The target is a GIY-YIG catalytic domain-containing protein from Brevundimonas.

Target sequence: MLAEFQMYPARSLASSWAEVVEGPGCYIMVLLDHENEVNAALLSHASEVPVFAMWPLLYVGATGDNLRARLKNHLGLETRASSLRQSAGLLLQDSLGLHVHPIAGERYFCFSDETILTEWLLENTLVGICPHDDPFSLEDQFLAAQPGLFNISGCAPTPITHRLRSLRDRASGRHLQ

Starting minibinder: MTRLELLKEVRDRFEDHSTDIKADAKTKIDNADDLDPEKKEEKYEKFLKVLDKQLEKLDKLVEKEKKKEEEEEK

Predicted complex (target, then binder):
């Protein structure tokens, strides 16, 4: 399983996307260093932290279309369009001083807060990449075995997924419809 | 593969990739028509510092993992 992913610092990928193919595949995100205060606080949200190899596992994802485009989106500035960023931002909001925009239809965070979240991702994470013609079957295997801290969809409900859904509902002002 | 070997591979790949990243960034900054030369130089120097800090962080993590392996071996 580990040998299937080529691991890169997130900053390396965001500095030059040439390493990421424009095709289908799976990706994972792990926490590079967990001993600093912010990252320790992040991990404290889970009673049992998922691990991939030696690293806390943050996210498992897949795309049937374009890995480069998907990862650009996650490491960009548009939290509204990224489940990964929504989970990260909500769990990190107190530690990083992020504020969800109060007005529906606006950015998820203001531009400066989006920049803070992106810098945290670039500085603190590794991204593993696995180009694959059947990425959703591979993703299902990972999520059945070990979902990441930020994963909500496609995995068994846990206390952290319930907390994340609650945080998302409060953040969007969303009513149960 | 051991945790130390994997971390060294990540660190080495980043260092090797950094040469191309720097050259690409230099070209893109030099070709920006909305920045004067002083701003181009400043932007490039800030970018280099970011990459240097990332490599330094990877080096520290490699050393930390190396010490852990030495303790486990006794």
């Amino acid at each position: 399983m580990l040998a299937e992913f080529q691991m890169y610092p997130a900053r390396s990928l965001a500095s030059s996307w040439a390493e990421v193919v424009e095709g289908p595949g799976c990706y994972i995100m792990v926490l590079l260093d967990h001993e600093n205060e912010v990252n320790a606080a992040l991990l404290s949200h889970a009673s049992e932290v998922p691990v991939f190899a030696m690293w806390p596992l943050l996210y498992v994802g897949a795309t049937g279309d374009n890995l480069r485009a998907r990862l650009k989106n996650h490491l960009g500035l548009e939290t509204r369009a990224s489940s990964l960023r929504q989970s990260a931002g909500l769990l990190l909001q107190d530690s990083l001083g992020l504020h969800v925009h109060p007005i529906a239809g606006e950015r998820y965070f203001c531009f400066s807060d989006e920049t803070i979240l992106t810098e945290w991702l670039l500085e603190n994470t590794l991204v593993g990449i696995c180009p694959h013609d059947d990425p959703f079957s591979l993703e299902d295997q990972f999520l059945a075995a070990q979902p990441g801290l930020f994963n909500i969809s496609g995995c068994a409900p846990t206390p952290i997924t319930h907390r994340l859904r609650s945080l998302r509902d409060r953040a969007s002002g969303r009513h149960l419809q | 593969m051991t945790r130390l070997e994997l971390l060294k591979e990540v660190r080495d790949r980043f260092e090797d990739h950094s040469t191309d990243i720097k050259a690409d960034a230099k070209t893109k900054i030099d070709n920006a028509d909305d920045l004067d030369p002083e701003k181009k130089e400043e932007k490039y120097e800030k970018f280099l510092k970011v990459l240097d800090k990332q490599l330094e962080k990877l080096d520290k993590l490699v050393e930390k993992e190396k010490k852990k392996e030495e303790e486990e071996e006794k």

Every structure and binding effect described here comes from computation, and none has been measured.

What does L6V+F14V do to the binder's first helix? L6 rests against the target's L2 and W55, and F14 against its P9 and S12.

Prediction: The variant is expected to be a much weaker binder, with no reliable bound structure. Two smaller side chains probably leave gaps, and valine is a poor helix former, but neither mutation can be singled out.

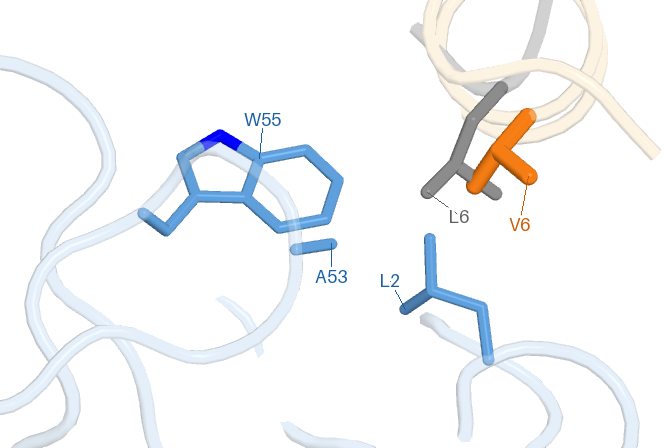
L6V near target L2, A53 and W55, with the old side chain gray, the new one orange and target residues blue. In every panel, a dashed line is a polar contact in that particular model; the discussion ignores those that don't recur across predictions.

How does R13H fare? The binder's R13 lies against target Q6 and Y8 and hydrogen bonds to the backbone of M7.

Prediction: A weaker binder is expected, and its placement is uncertain. Histidine may be too short to reach that backbone.

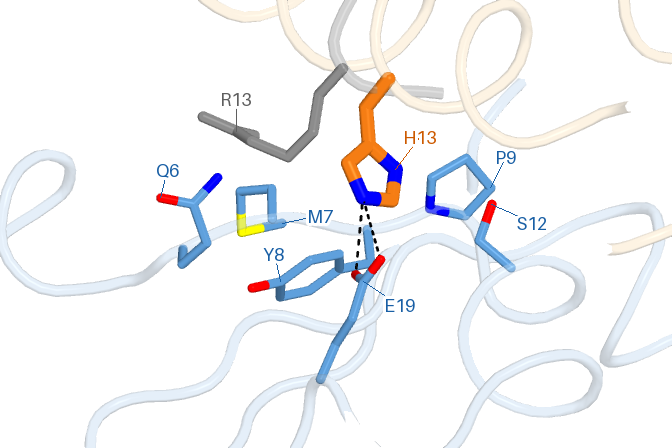
R13H with target Q6, M7, Y8, P9, S12 and E19.

What about L6Q, which puts a polar side chain where leucine meets target L2 and W55?

Prediction: Binding is expected to stay about the same. Glutamine keeps the W55 contact and hydrogen bonds to both W55 and the target's A53 backbone, perhaps making up for the lost hydrophobic contact with L2. The starting design stays.

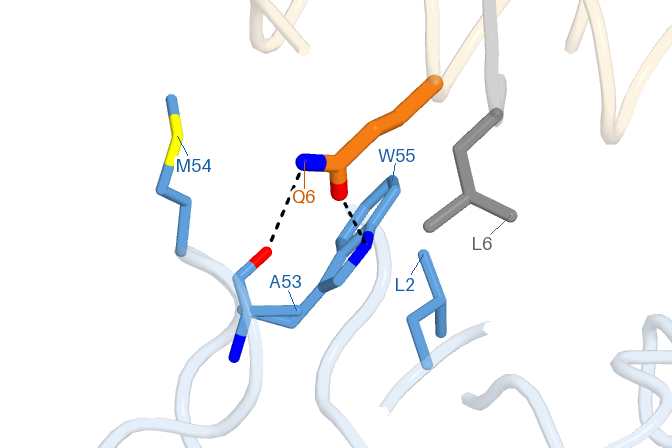
L6Q with target L2, A53, M54 and W55.

What happens with Q54G, in the second helix? The binder's Q54 only grazes target P9, R11, L32, L122 and E123.

Prediction: This is expected to be a much stronger binder, and it becomes the best design so far. Glycine just brushes target P9 and S12, but the whole binder shifts. Its R3 and R13 gain hydrogen bonds to the target backbone at M54 and A3 respectively, and its V10 trades target P9 for L2. Glycine usually destabilizes helices, but here removing the side chain may let the binder settle into a better fit.

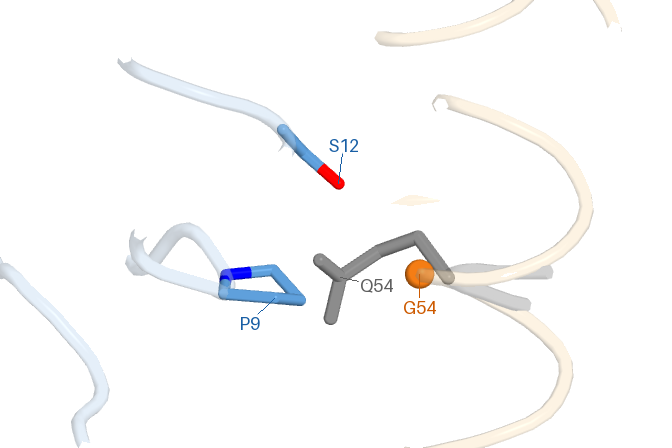
Q54G near target P9 and S12, with the old binder overlaid on the new pose.

With Q54G in place, what does R13I do? The arginine now hydrogen bonds to the target backbone at A3 and F5.

Prediction: Expect a much weaker binder, with no dependable pose. Isoleucine's side chain cannot donate hydrogen bonds, which likely costs the binder an anchor.

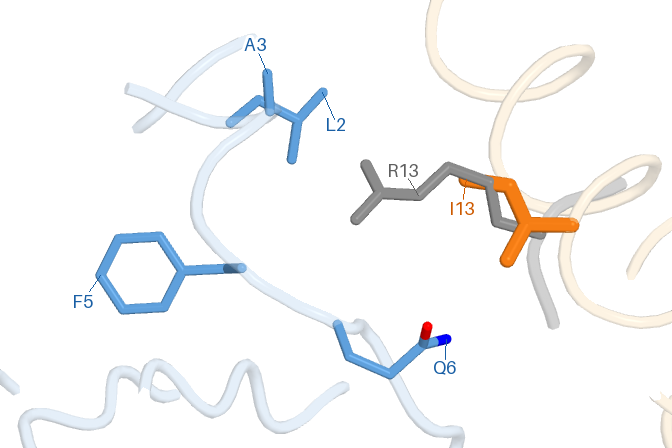
R13I near target L2, A3, F5 and Q6, with the variant overlaid on the earlier pose.

How about I21V, which trims a carbon from a side chain lying against target E19?

Prediction: The variant is expected to be a weaker binder. Valine still touches E19, so the contacts offer no clear explanation.

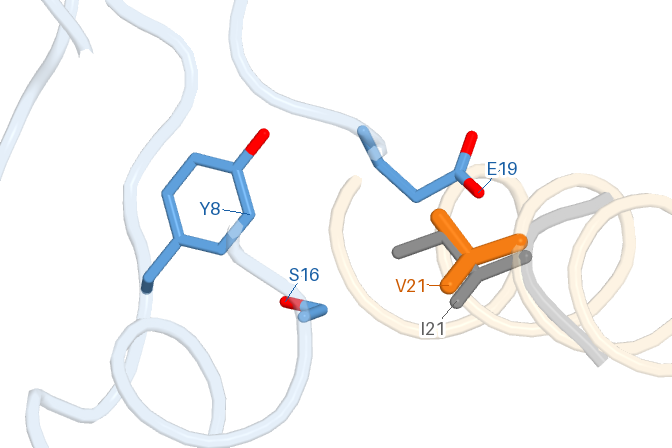
I21V with target Y8, S16 and E19.

What comes of two charge reversals, K28D+E65K? The binder's K28 skims target A18 and E19, while its E65 has no lasting contact.

Prediction: No real change in binding is expected, and the pair is not kept. Neither new residue engages the target steadily, suggesting that both lie outside the core interface, although a few contacts with target M54 and E19 disappear elsewhere.

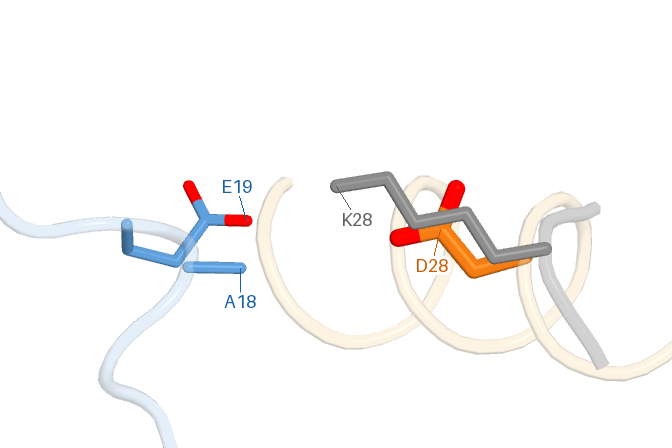
K28D with target A18 and E19.

What is the effect of F14A? The binder's phenylalanine sits against target Y8, P9 and S12.

Prediction: A much weaker binder is expected, without a trustworthy pose. Aromatic rings pack well against proline and tyrosine, and alanine probably leaves that surface uncovered. Losing the ring may also have hurt in the first round.

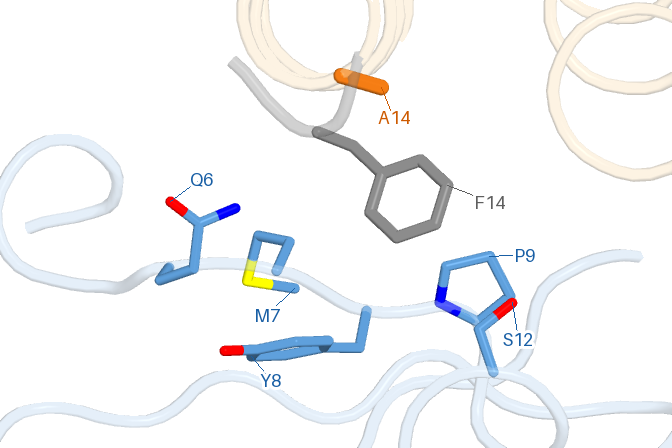
F14A near target Q6, M7, Y8, P9 and S12, with the variant overlaid on the earlier pose.

Where does R3Q+V10M lead? The binder's R3 touches target M54 and hydrogen bonds to its backbone, while V10 nestles among target L2, M7 and W55.

Prediction: This pair is expected to make a much weaker binder, with no clear docking position. Methionine may crowd the site that valine fills, though R3Q could also contribute.

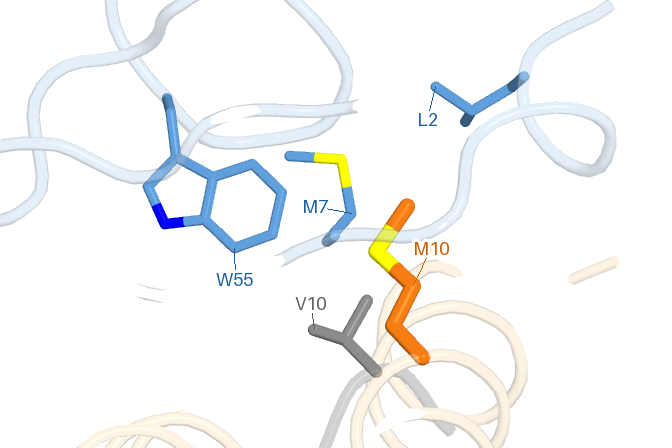
V10M with target L2, M7 and W55.

And L7R+V10I? The binder's L7 leans on target M54, next to the patch of L2, M7 and W55 that holds V10.

Prediction: It too is expected to be a much weaker binder, and no convincing complex emerges. A larger residue at position 10 may again fit badly, or arginine's charge may be unwelcome beside a hydrophobic surface. This round cannot separate the two.

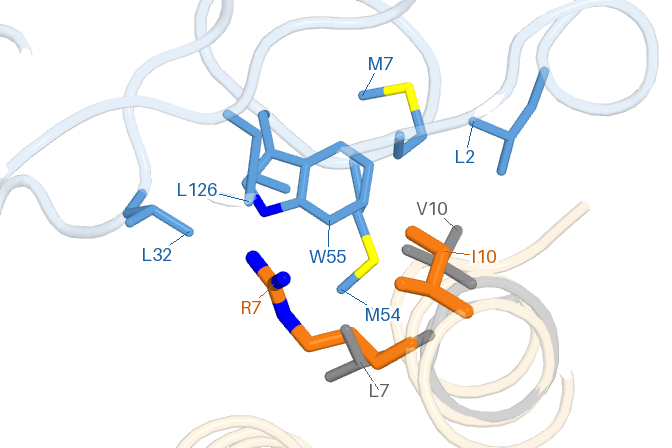
L7R+V10I near target L2, M7, L32, M54, W55 and L126, with the variant overlaid on the earlier pose.

What does R3N+L6Q do? The binder's R3 meets both the side chain and backbone of target M54, while L6 now only grazes target L2.

Prediction: The result is expected to be a stronger binder and is the new best design so far. Asparagine keeps contact with M54, without the hydrogen bond, and glutamine settles against target L2 and A53. Glutamine may suit the shifted pose better than leucine, but its neutral result alone came before Q54G, so the credit stays with the pair.

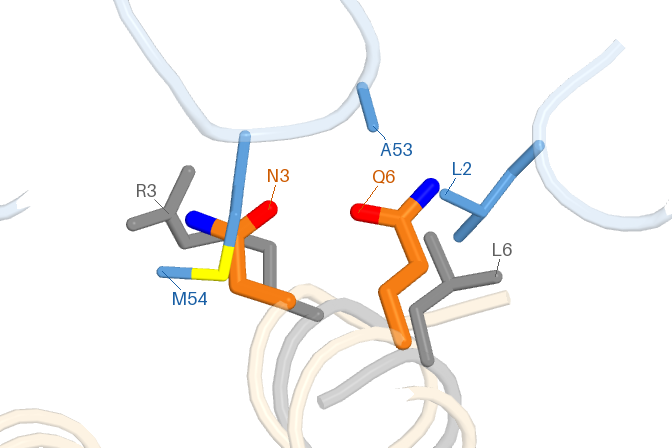
R3N+L6Q with target L2, A53 and M54.

What follows from D24E+K64R, which preserves both charges? The binder's D24 touches the like-charged target E19, and its K64 forms salt bridges with target D33 and E35.

Prediction: Again a stronger binder is expected, and both mutations carry forward. Glutamate remains against E19, while arginine keeps both salt bridges and also lies along E35. Its broad charged group may suit this acidic loop, though D24E could contribute too.

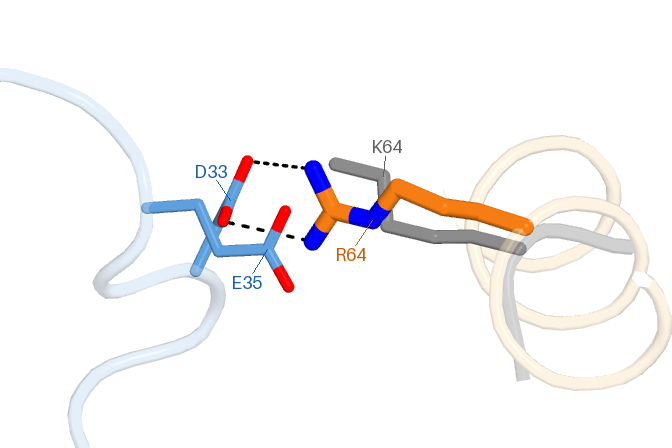
K64R with target D33 and E35.

How does R13H behave in this background? R13 now touches target A3 and hydrogen bonds to the backbone of L2, A3 and F5.

Prediction: The variant is expected to be a much weaker binder. Histidine lies against target Y8 instead, and the binder shifts, pulling its Q6 away from target A53 and M54 and its V10 away from L2. Arginine's reach and multiple hydrogen bond donors seem to hold the helix in position.

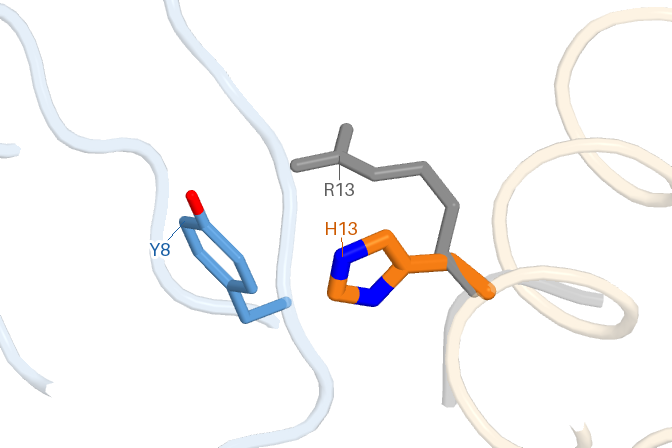
R13H near target Y8, with the old binder overlaid on the new pose.

What about K74Q, at the binder's C-terminus, where lysine has no stable contact with the target?

Prediction: Binding is expected to be essentially unchanged, and the mutation is set aside. Glutamine makes no lasting contact either, probably because this tail lies away from the interface.

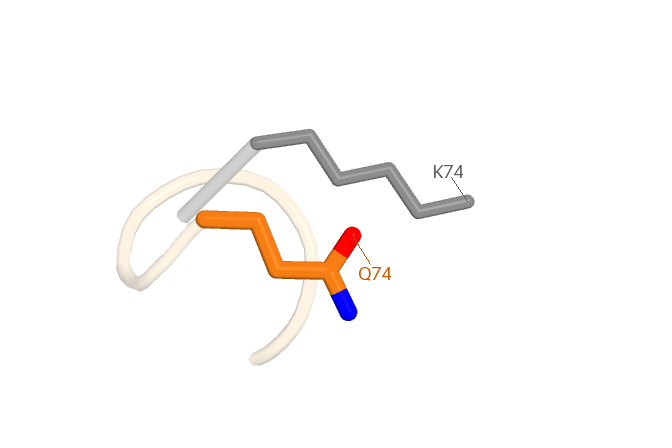
K74Q, with no target residue close enough to draw.

What happens when they combine as R13H+K74Q? R13 bonds to the target backbone at L2, A3 and F5, while K74 is free of steady contacts.

Prediction: A much weaker binder is expected. Histidine again rests on target Y8, and the binder's H17 loses its contacts with target Q6 and Y8. The two preceding rounds point to R13H as the cause.

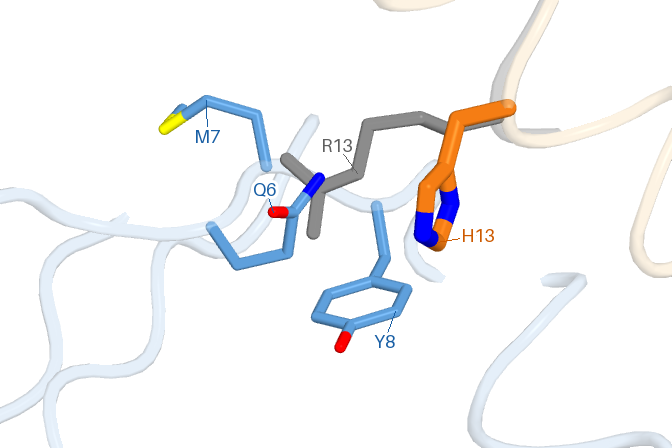
R13H near target Q6, M7 and Y8, with the old binder overlaid on the new pose.

The best design overall carries R3N+L6Q+D24E+Q54G+K64R and is expected to be a much stronger binder than the start.

Final sequence: MTNLEQLKEVRDRFEDHSTDIKAEAKTKIDNADDLDPEKKEEKYEKFLKVLDKGLEKLDKLVEREKKKEEEEEK

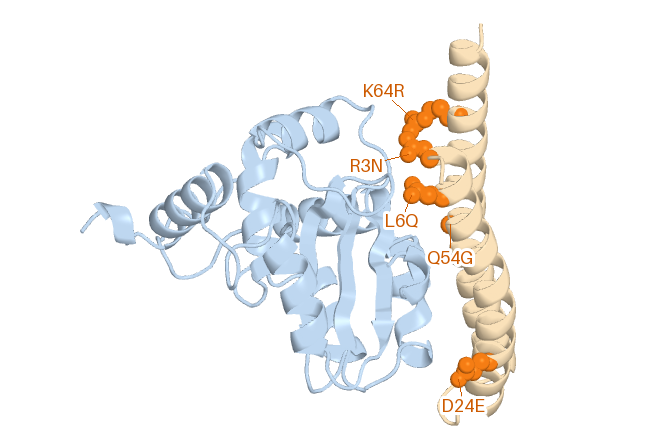
The final complex, with the target pale blue, the binder pale orange and side chains that differ from the start as orange spheres.

The predictions favor a binder whose first helix follows the target's N-terminal stretch. They call for arginine at position 13 to bond to the target backbone at L2, A3 and F5, and an aromatic ring at 14 over target Y8, P9 and S12. Isoleucine is preferred to valine at 21. Binder V10 and L7 cover the hydrophobic patch of target L2, M7, M54 and W55, with the polar pair N3 and Q6 at its edge.

On the second helix, the models favor glycine over glutamine at 54, apparently for the room it makes, and arginine at 64 facing target D33 and E35, tested together with glutamate at 24. They argue against histidine or isoleucine at 13 and against shrinking 14. Enlarging 10 or putting a charge at 7 also looks risky, although those changes were only tried in pairs.